Substitutions in a minibinder against a bacterial ParB/Sulfiredoxin domain-containing protein

The binder covers an exposed strand near the N-terminus of the target, a bacterial ParB/Sulfiredoxin domain-containing protein, together with neighbouring loops and the C-terminal end. The fifth strand of the 84-residue binder pairs with that target strand, and the binder's helix lies alongside. None of these binders has been made or assayed, so all structures and binding effects are predictions.

Target sequence: MEQKYQIGTISGKIIWDVEKIQKDISQYVIKEYNTFQLLEENPFYGNEQYAMSTDISIPLIVVELKKGKEKLIDGNHRLFKANKSGHKTIAAHYLSEEEHKKYIVEYDEKLYEKIVEEF

Starting binder, the first baseline: QPLPPNITVEEIDDDDDDDDDDDVKKLKITIKKGNKTFVKTGVKVKRKGKDKAVYEFKQDKDEDEKVWELVADEAPKYLLKLLN

A model of the two together, with the target as the first chain:
Amino acid sequence: MEQKYQIGTISGKIIWDVEKIQKDISQYVIKEYNTFQLLEENPFYGNEQYAMSTDISIPLIVVELKKGKEKLIDGNHRLFKANKSGHKTIAAHYLSEEEHKKYIVEYDEKLYEKIVEEF
Amino acid sequence: QPLPPNITVEEIDDDDDDDDDDDVKKLKITIKKGNKTFVKTGVKVKRKGKDKAVYEFKQDKDEDEKVWELVADEAPKYLLKLLN
């Protein structure tokens, strides 16, 4: 299970406390995603052999960075396996822009907006 | 600006596991501190324009917390330089 996920730009970084999200996960709706499209938008760079041993029945975690822009922050290995195994859809917990920000380590609104625009 | 002598960055692209996007690099970062060596893999860097780059990575399940701290705080400034 991943504990943290980070993205960044020249302006700074956003770090999500994924373990804390997992503790609250039942609060967040599950959406179905097109597996191929989600993987295309979130390319896999992990260990493929390990990915094939994961449990794809456990939903991913997707956050809304801003309107019209989403990011996968947990479940990269499960997504890879689902795609390679021919699953057309995959389930993910979805956190809106308002919902995921409380899980960002040292959240700063101006920095967040700048990084999301640059990312 | 050159990398500090205790940090080494290697590009790992000997596997066509993605769409062969020339603007995307998969990196291995080695950090030496004292007599210890720390290695972080799975760092993705993507060029987003002339002087813009973005990166992302995750903390792996069994990863040493010291490696995470070193990479999260130091690596971004050096990763973006590699793309310039």
């Amino acid at each position: 299970m991943e504990q943290k996920y980070q993205i960044g730009t020249i302006s700074g970084k956003i770090i999500w406390d994924v373990e804390k999200i997992q503790k609250d996960i039942s609060q967040y709706v599950i959406k179905e995603y097109n597996t191929f499209q989600l993987l295309e938008e979130n390319p896999f760079y992990g260990n493929e052999q390990y990915a094939m041993s994961t449990d794809i029945s456990i939903p991913l975690i997707v956050v809304e960075l801003k309107k019209g822009k989403e990011k996968l922050i947990d479940g990269n290995h499960r997504l890879f396996k689902a795609n390679k195994s021919g699953h057309k859809t995959i389930a993910a917990h979805y956190l809106s822009e308002e919902e995921h920000k409380k899980y960002i380590v040292e959240y700063d609104e101006k920095l967040y907006e700048k990084i999301v625009e640059e990312f | 600006q050159p990398l500090p002598p205790n940090i080494t960055v290697e590009e790992i692209d000997d596997d066509d596991d993605d769409d062969d996007d020339d603007d995307v690099k998969k990196l291995k970062i080695t950090i030496k501190k004292g007599n210890k060596t720390f290695v972080k893999t799975g760092v993705k860097v993507k060029r987003k324009g002339k002087d813009k780059a973005v990166y992302e990575f995750k903390q792996d399940k069994d990863e040493d917390e010291k490696v995470w701290e070193l990479v999260a705080d130091e690596a971004p400034k050096y990763l973006l330089k590699l793309l310039n």

Each substitution is made in the binder, and each mutant is compared with the baseline, the best design up to that point.

Q59L, in the pairing strand, is predicted to diminish binding. Leucine keeps the backbone hydrogen bond to target Lys4 and adds packing against it. However, the binder's Trp68, Ala72 and Leu80 lose their contacts with target Lys4, Lys13 and Ile10, respectively. These losses along the helix may outweigh new contacts near the target's N-terminus.

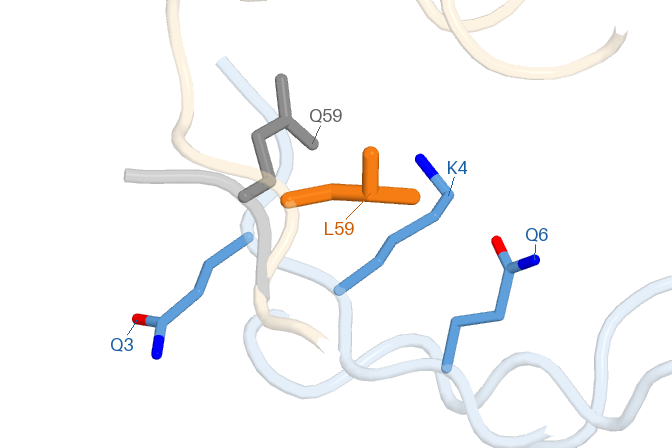
Q59L beside target Gln3, Lys4 and Gln6, with the old side chain gray, the new one orange and target residues blue. These views use one predicted model apiece and draw its polar contacts as dashes; a bond that most other predictions lack is treated as absent in the text.

E56A, in the same strand, is predicted to be severely damaging, and no reliable complex is obtained. Binder Glu56 hydrogen-bonds to target Tyr5, packs against Tyr5 and Ile7, and forms a salt bridge with Lys71. Alanine lacks both the reach and the charge to replace it.

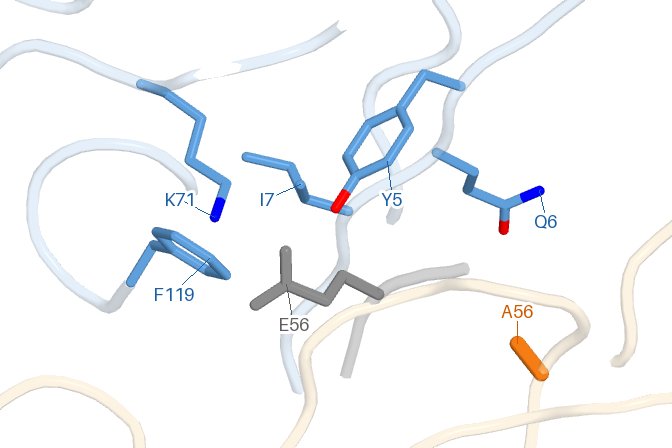
E56A laid onto the baseline pose, near target Tyr5, Gln6, Ile7, Lys71 and Phe119.

In the helix, A72L is predicted to diminish binding sharply and leaves the binder's placement uncertain. The backbone of binder Ala72 hydrogen-bonds to target Lys13. Leucine has the same backbone groups, so its bulk may be what prevents this close approach.

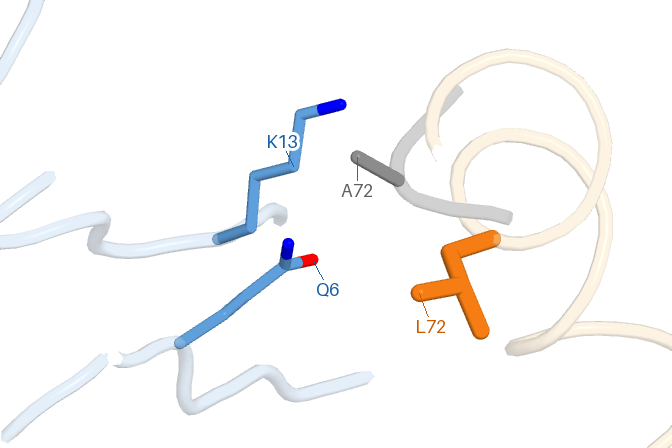
A72L laid onto the baseline pose, near target Gln6 and Lys13.

F57A is predicted to be damaging. This strand position keeps its backbone hydrogen bond to target Gln6 but loses the ring that packs against that residue. Binder Trp68 now touches Gln6, and binder Lys48 bonds to the backbone of target Phe119, apparently without making up the loss.

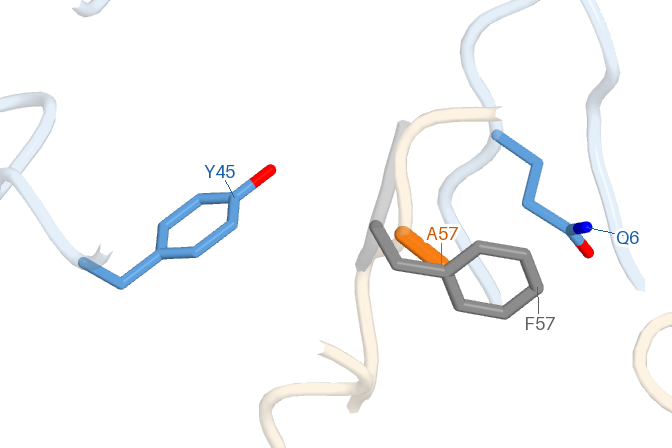
F57A with target Gln6 and Tyr45.

E56L is predicted to diminish binding greatly, with no dependable binding mode. Leucine could in principle pack against target Tyr5 and Ile7, but it offers no side-chain hydrogen bond and no charge for Lys71. Hydrophobic bulk alone seems insufficient here.

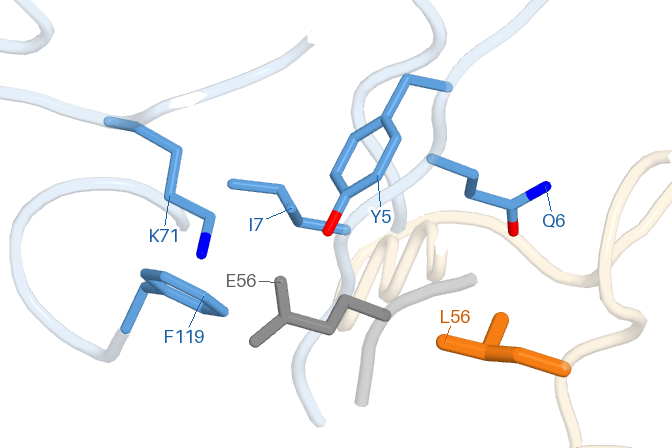
E56L laid onto the baseline pose, near target Tyr5, Gln6, Ile7, Lys71 and Phe119.

The helix substitution W68K is predicted to be highly damaging, and the complex can no longer be modelled with confidence. Binder Trp68 packs against target Lys4. A lysine would bring like charges together and remove a large ring that may also support the binder's own fold.

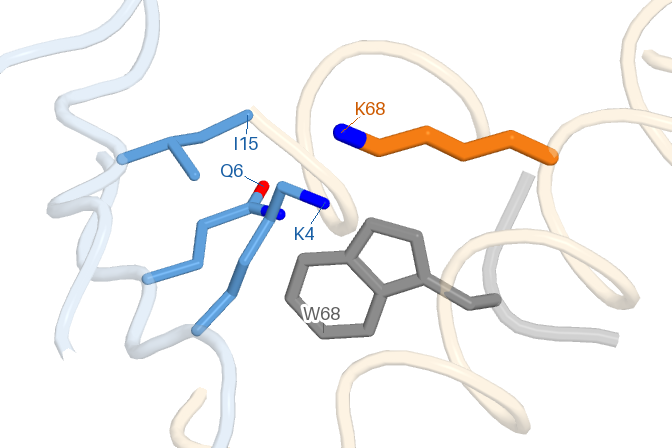
W68K laid onto the baseline pose, near target Lys4, Gln6 and Ile15.

F57L is predicted to diminish binding. Leucine retains both the backbone bond and the packing with target Gln6, while binder Gln59 and Leu80 gain contacts with target Lys4 and Thr9. The contacts do not explain the decline, though a flat ring may fit against Gln6 better than a branched chain.

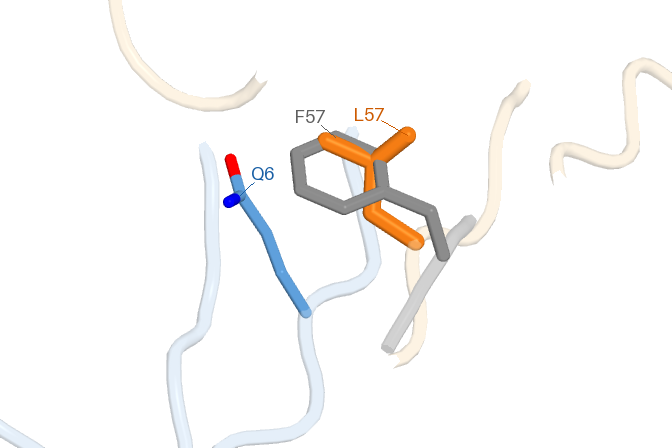
F57L with target Gln6.

E56P is predicted to be very damaging and yields no credible docked structure. As with alanine and leucine, the carboxylate that pairs with target Lys71 is gone. Proline also lacks a backbone NH and tends to distort strands, which may compound the loss.

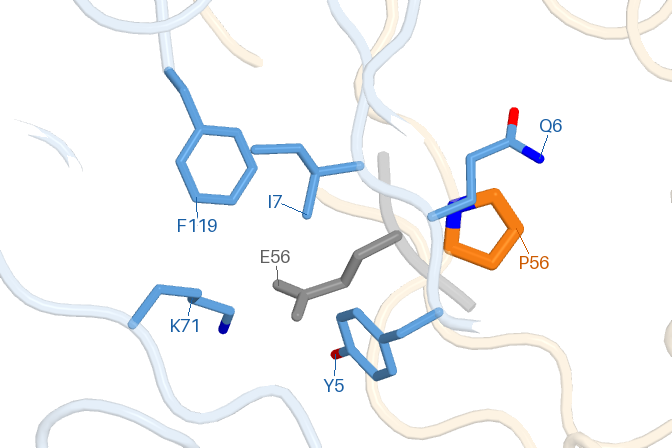
E56P laid onto the baseline pose, near target Tyr5, Gln6, Ile7, Lys71 and Phe119.

V54T, in the pairing strand, is predicted to boost binding and becomes the baseline. Threonine is similar in shape to valine and likewise packs against target Thr9 and Phe119. Binder Lys48 gains a hydrogen bond to the Phe119 backbone and binder Gln59 packs against target Lys4, although binder Ala72 loses its bond to target Lys13 and binder Asp16 nears the like-charged target Glu48. Any benefit may come from these small shifts around the interface.

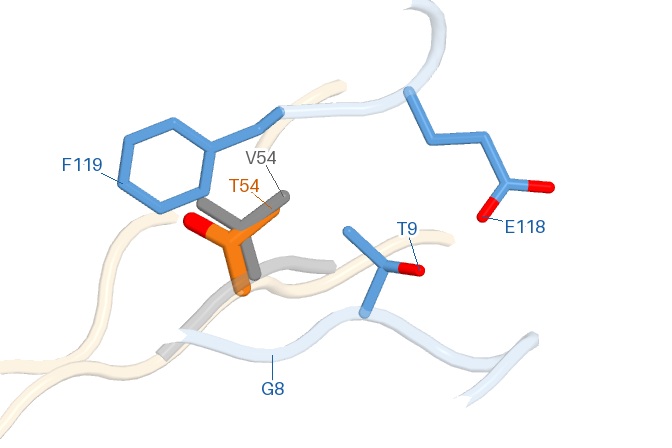
V54T with target Gly8, Thr9, Glu118 and Phe119.

On the new baseline, F57I is predicted to be damaging. Isoleucine keeps the backbone bond and packing with target Gln6, and binder Glu65 and Asp73 even gain salt bridges to target Lys4 and Lys13. Alanine, leucine and isoleucine all fall short, which suggests a preference for the aromatic ring.

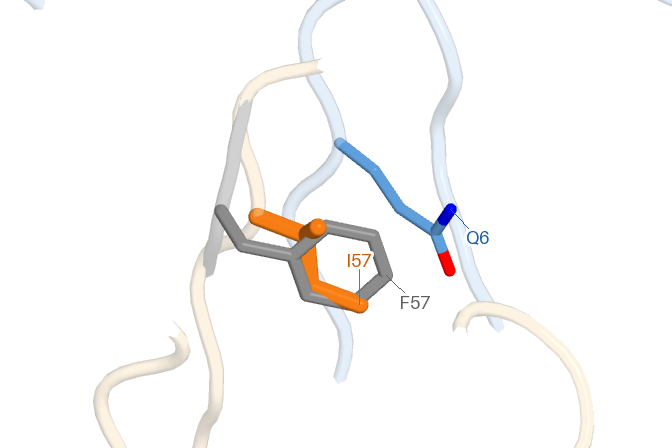
F57I with target Gln6.

The loop substitution G42N is predicted to be advantageous and is carried forward. Binder Gly42 only grazes target Tyr45, and asparagine makes no persistent contact with the target. Binder Asp16 is no longer close to target Glu48, so relief of charge repulsion may contribute, but the effect appears indirect.

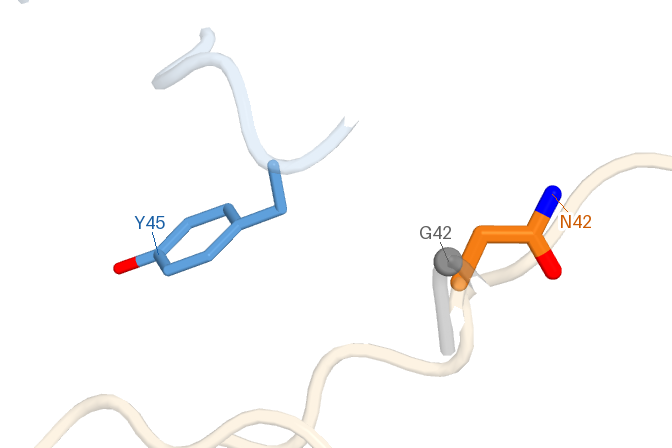
G42N with target Tyr45.

P76K, in the helix, is predicted to boost binding, and the baseline becomes V54T+G42N+P76K. Proline has no lasting contact with the target, whereas lysine packs against target Ile10 and hydrogen-bonds to its backbone. Removing proline may also regularize the helix. Elsewhere, binder Lys52 bonds to the backbone of target Glu117, binder Gln59 bonds to target Gln6, and binder Lys58 packs against target Gln3. Binder Trp68 loses its packing with target Lys4, Gln6 and Ile15, so those contacts seem dispensable in this setting.

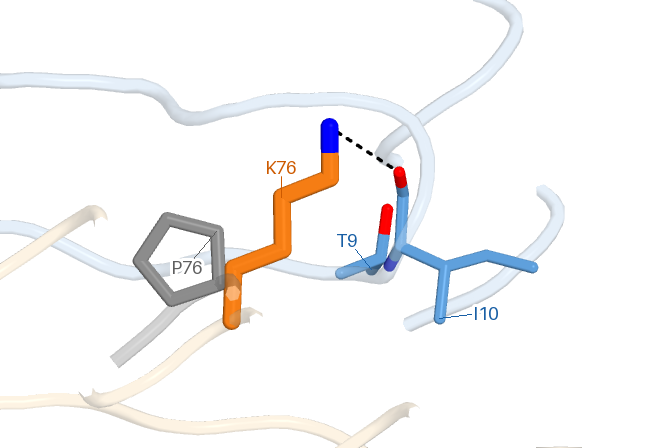
P76K with target Thr9 and Ile10.

Q59A is predicted to diminish binding. Alanine preserves the backbone bond and packing with target Lys4 but cannot make glutamine's hydrogen bond to target Gln6. Binder Ala72 also loses its packing against target Lys13. Both leucine and alanine here disturb helix contacts, so glutamine may help seat the binder as a whole.

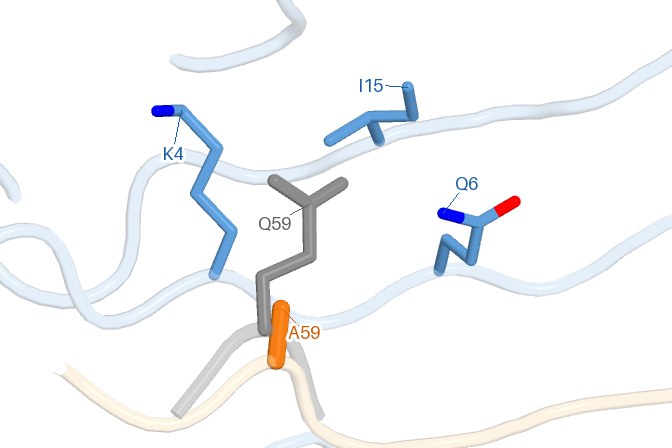
Q59A with target Lys4, Gln6 and Ile15.

K25R, in the second strand, is predicted to be tolerated, with no clear change, and is not retained. The positive charge is conserved, and neither side chain engages the target consistently.

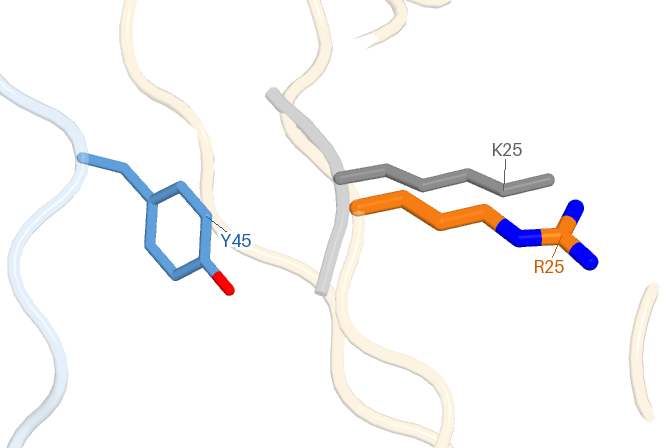
K25R with target Tyr45.

K33I, further along that strand, is also predicted to be neutral and leaves the baseline unchanged. The position lies away from the target, which probably explains why exchanging a charge for a hydrophobic group matters little.

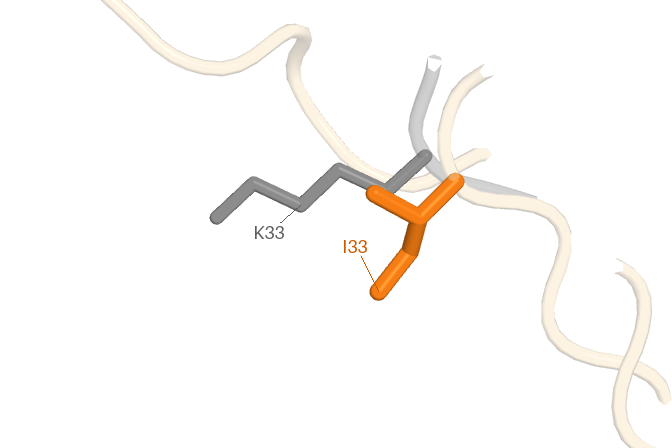
K33I, with no target residue close enough to be drawn.

In the fourth strand, K44L is predicted to be tolerated without a gain and is not kept. Leucine packs against target Tyr45 as lysine does, suggesting that the contact relies on the hydrocarbon portion of the side chain. Binder Lys46 moves close to the like-charged target Lys71, at no evident net cost.

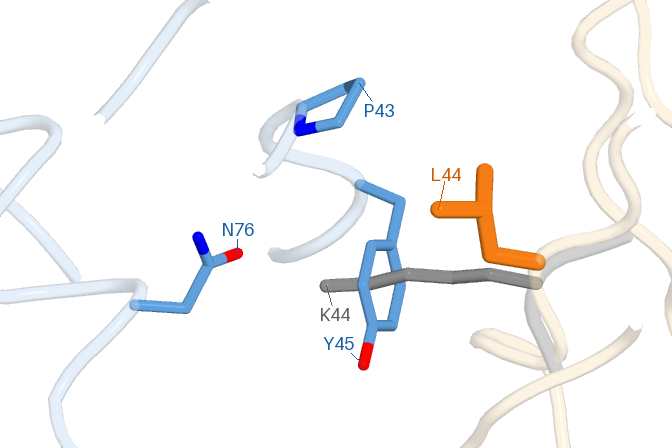
K44L with target Pro43, Tyr45 and Asn76.

The reversion T54V is predicted to leave binding about the same, so threonine stays. Both residues pack against target Phe119, although binder Lys52 loses its bond to the backbone of target Glu117 in the mutant. The earlier advantage of threonine is thus not evident once G42N and P76K are present.

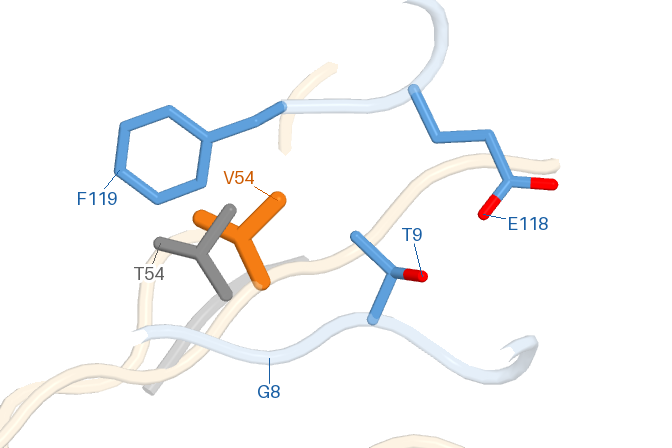
T54V with target Gly8, Thr9, Glu118 and Phe119.

The best design overall is V54T+G42N+P76K, which has a confidently modelled interface and is predicted to bind far better than the starting binder.

Final binder: QPLPPNITVEEIDDDDDDDDDDDVKKLKITIKKGNKTFVKTNVKVKRKGKDKATYEFKQDKDEDEKVWELVADEAKKYLLKLLN

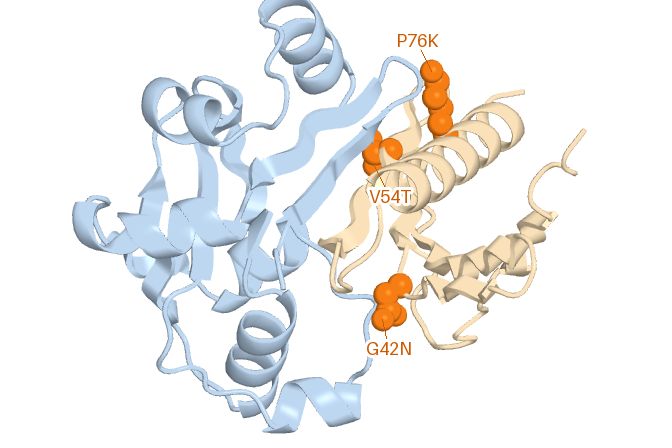
The final complex, with the target pale blue, the binder pale orange and side chains that differ from the start as orange spheres.

The predictions favor a binder that pairs its strand with the target's, through backbone bonds from binder Tyr55, Phe57 and Gln59 to target Gly8, Gln6 and Lys4. Along that strand, they favor glutamate at binder position 56 facing target Tyr5, Ile7 and Lys71, an aromatic ring at 57 against target Gln6, and glutamine at 59 to hydrogen-bond to Gln6. Either threonine or valine at 54 suits target Phe119, and either lysine or leucine at 44 suits target Tyr45.

On the binder's helix, the predictions favor a small residue at 72 near target Lys13 and a lysine at 76 that reaches target Ile10. They also favor asparagine over glycine at loop position 42, for reasons that remain unclear. The changes to avoid most are removing the carboxylate at 56, adding bulk at 72 and replacing Trp68 with lysine, followed by aliphatic side chains at 57 or 59.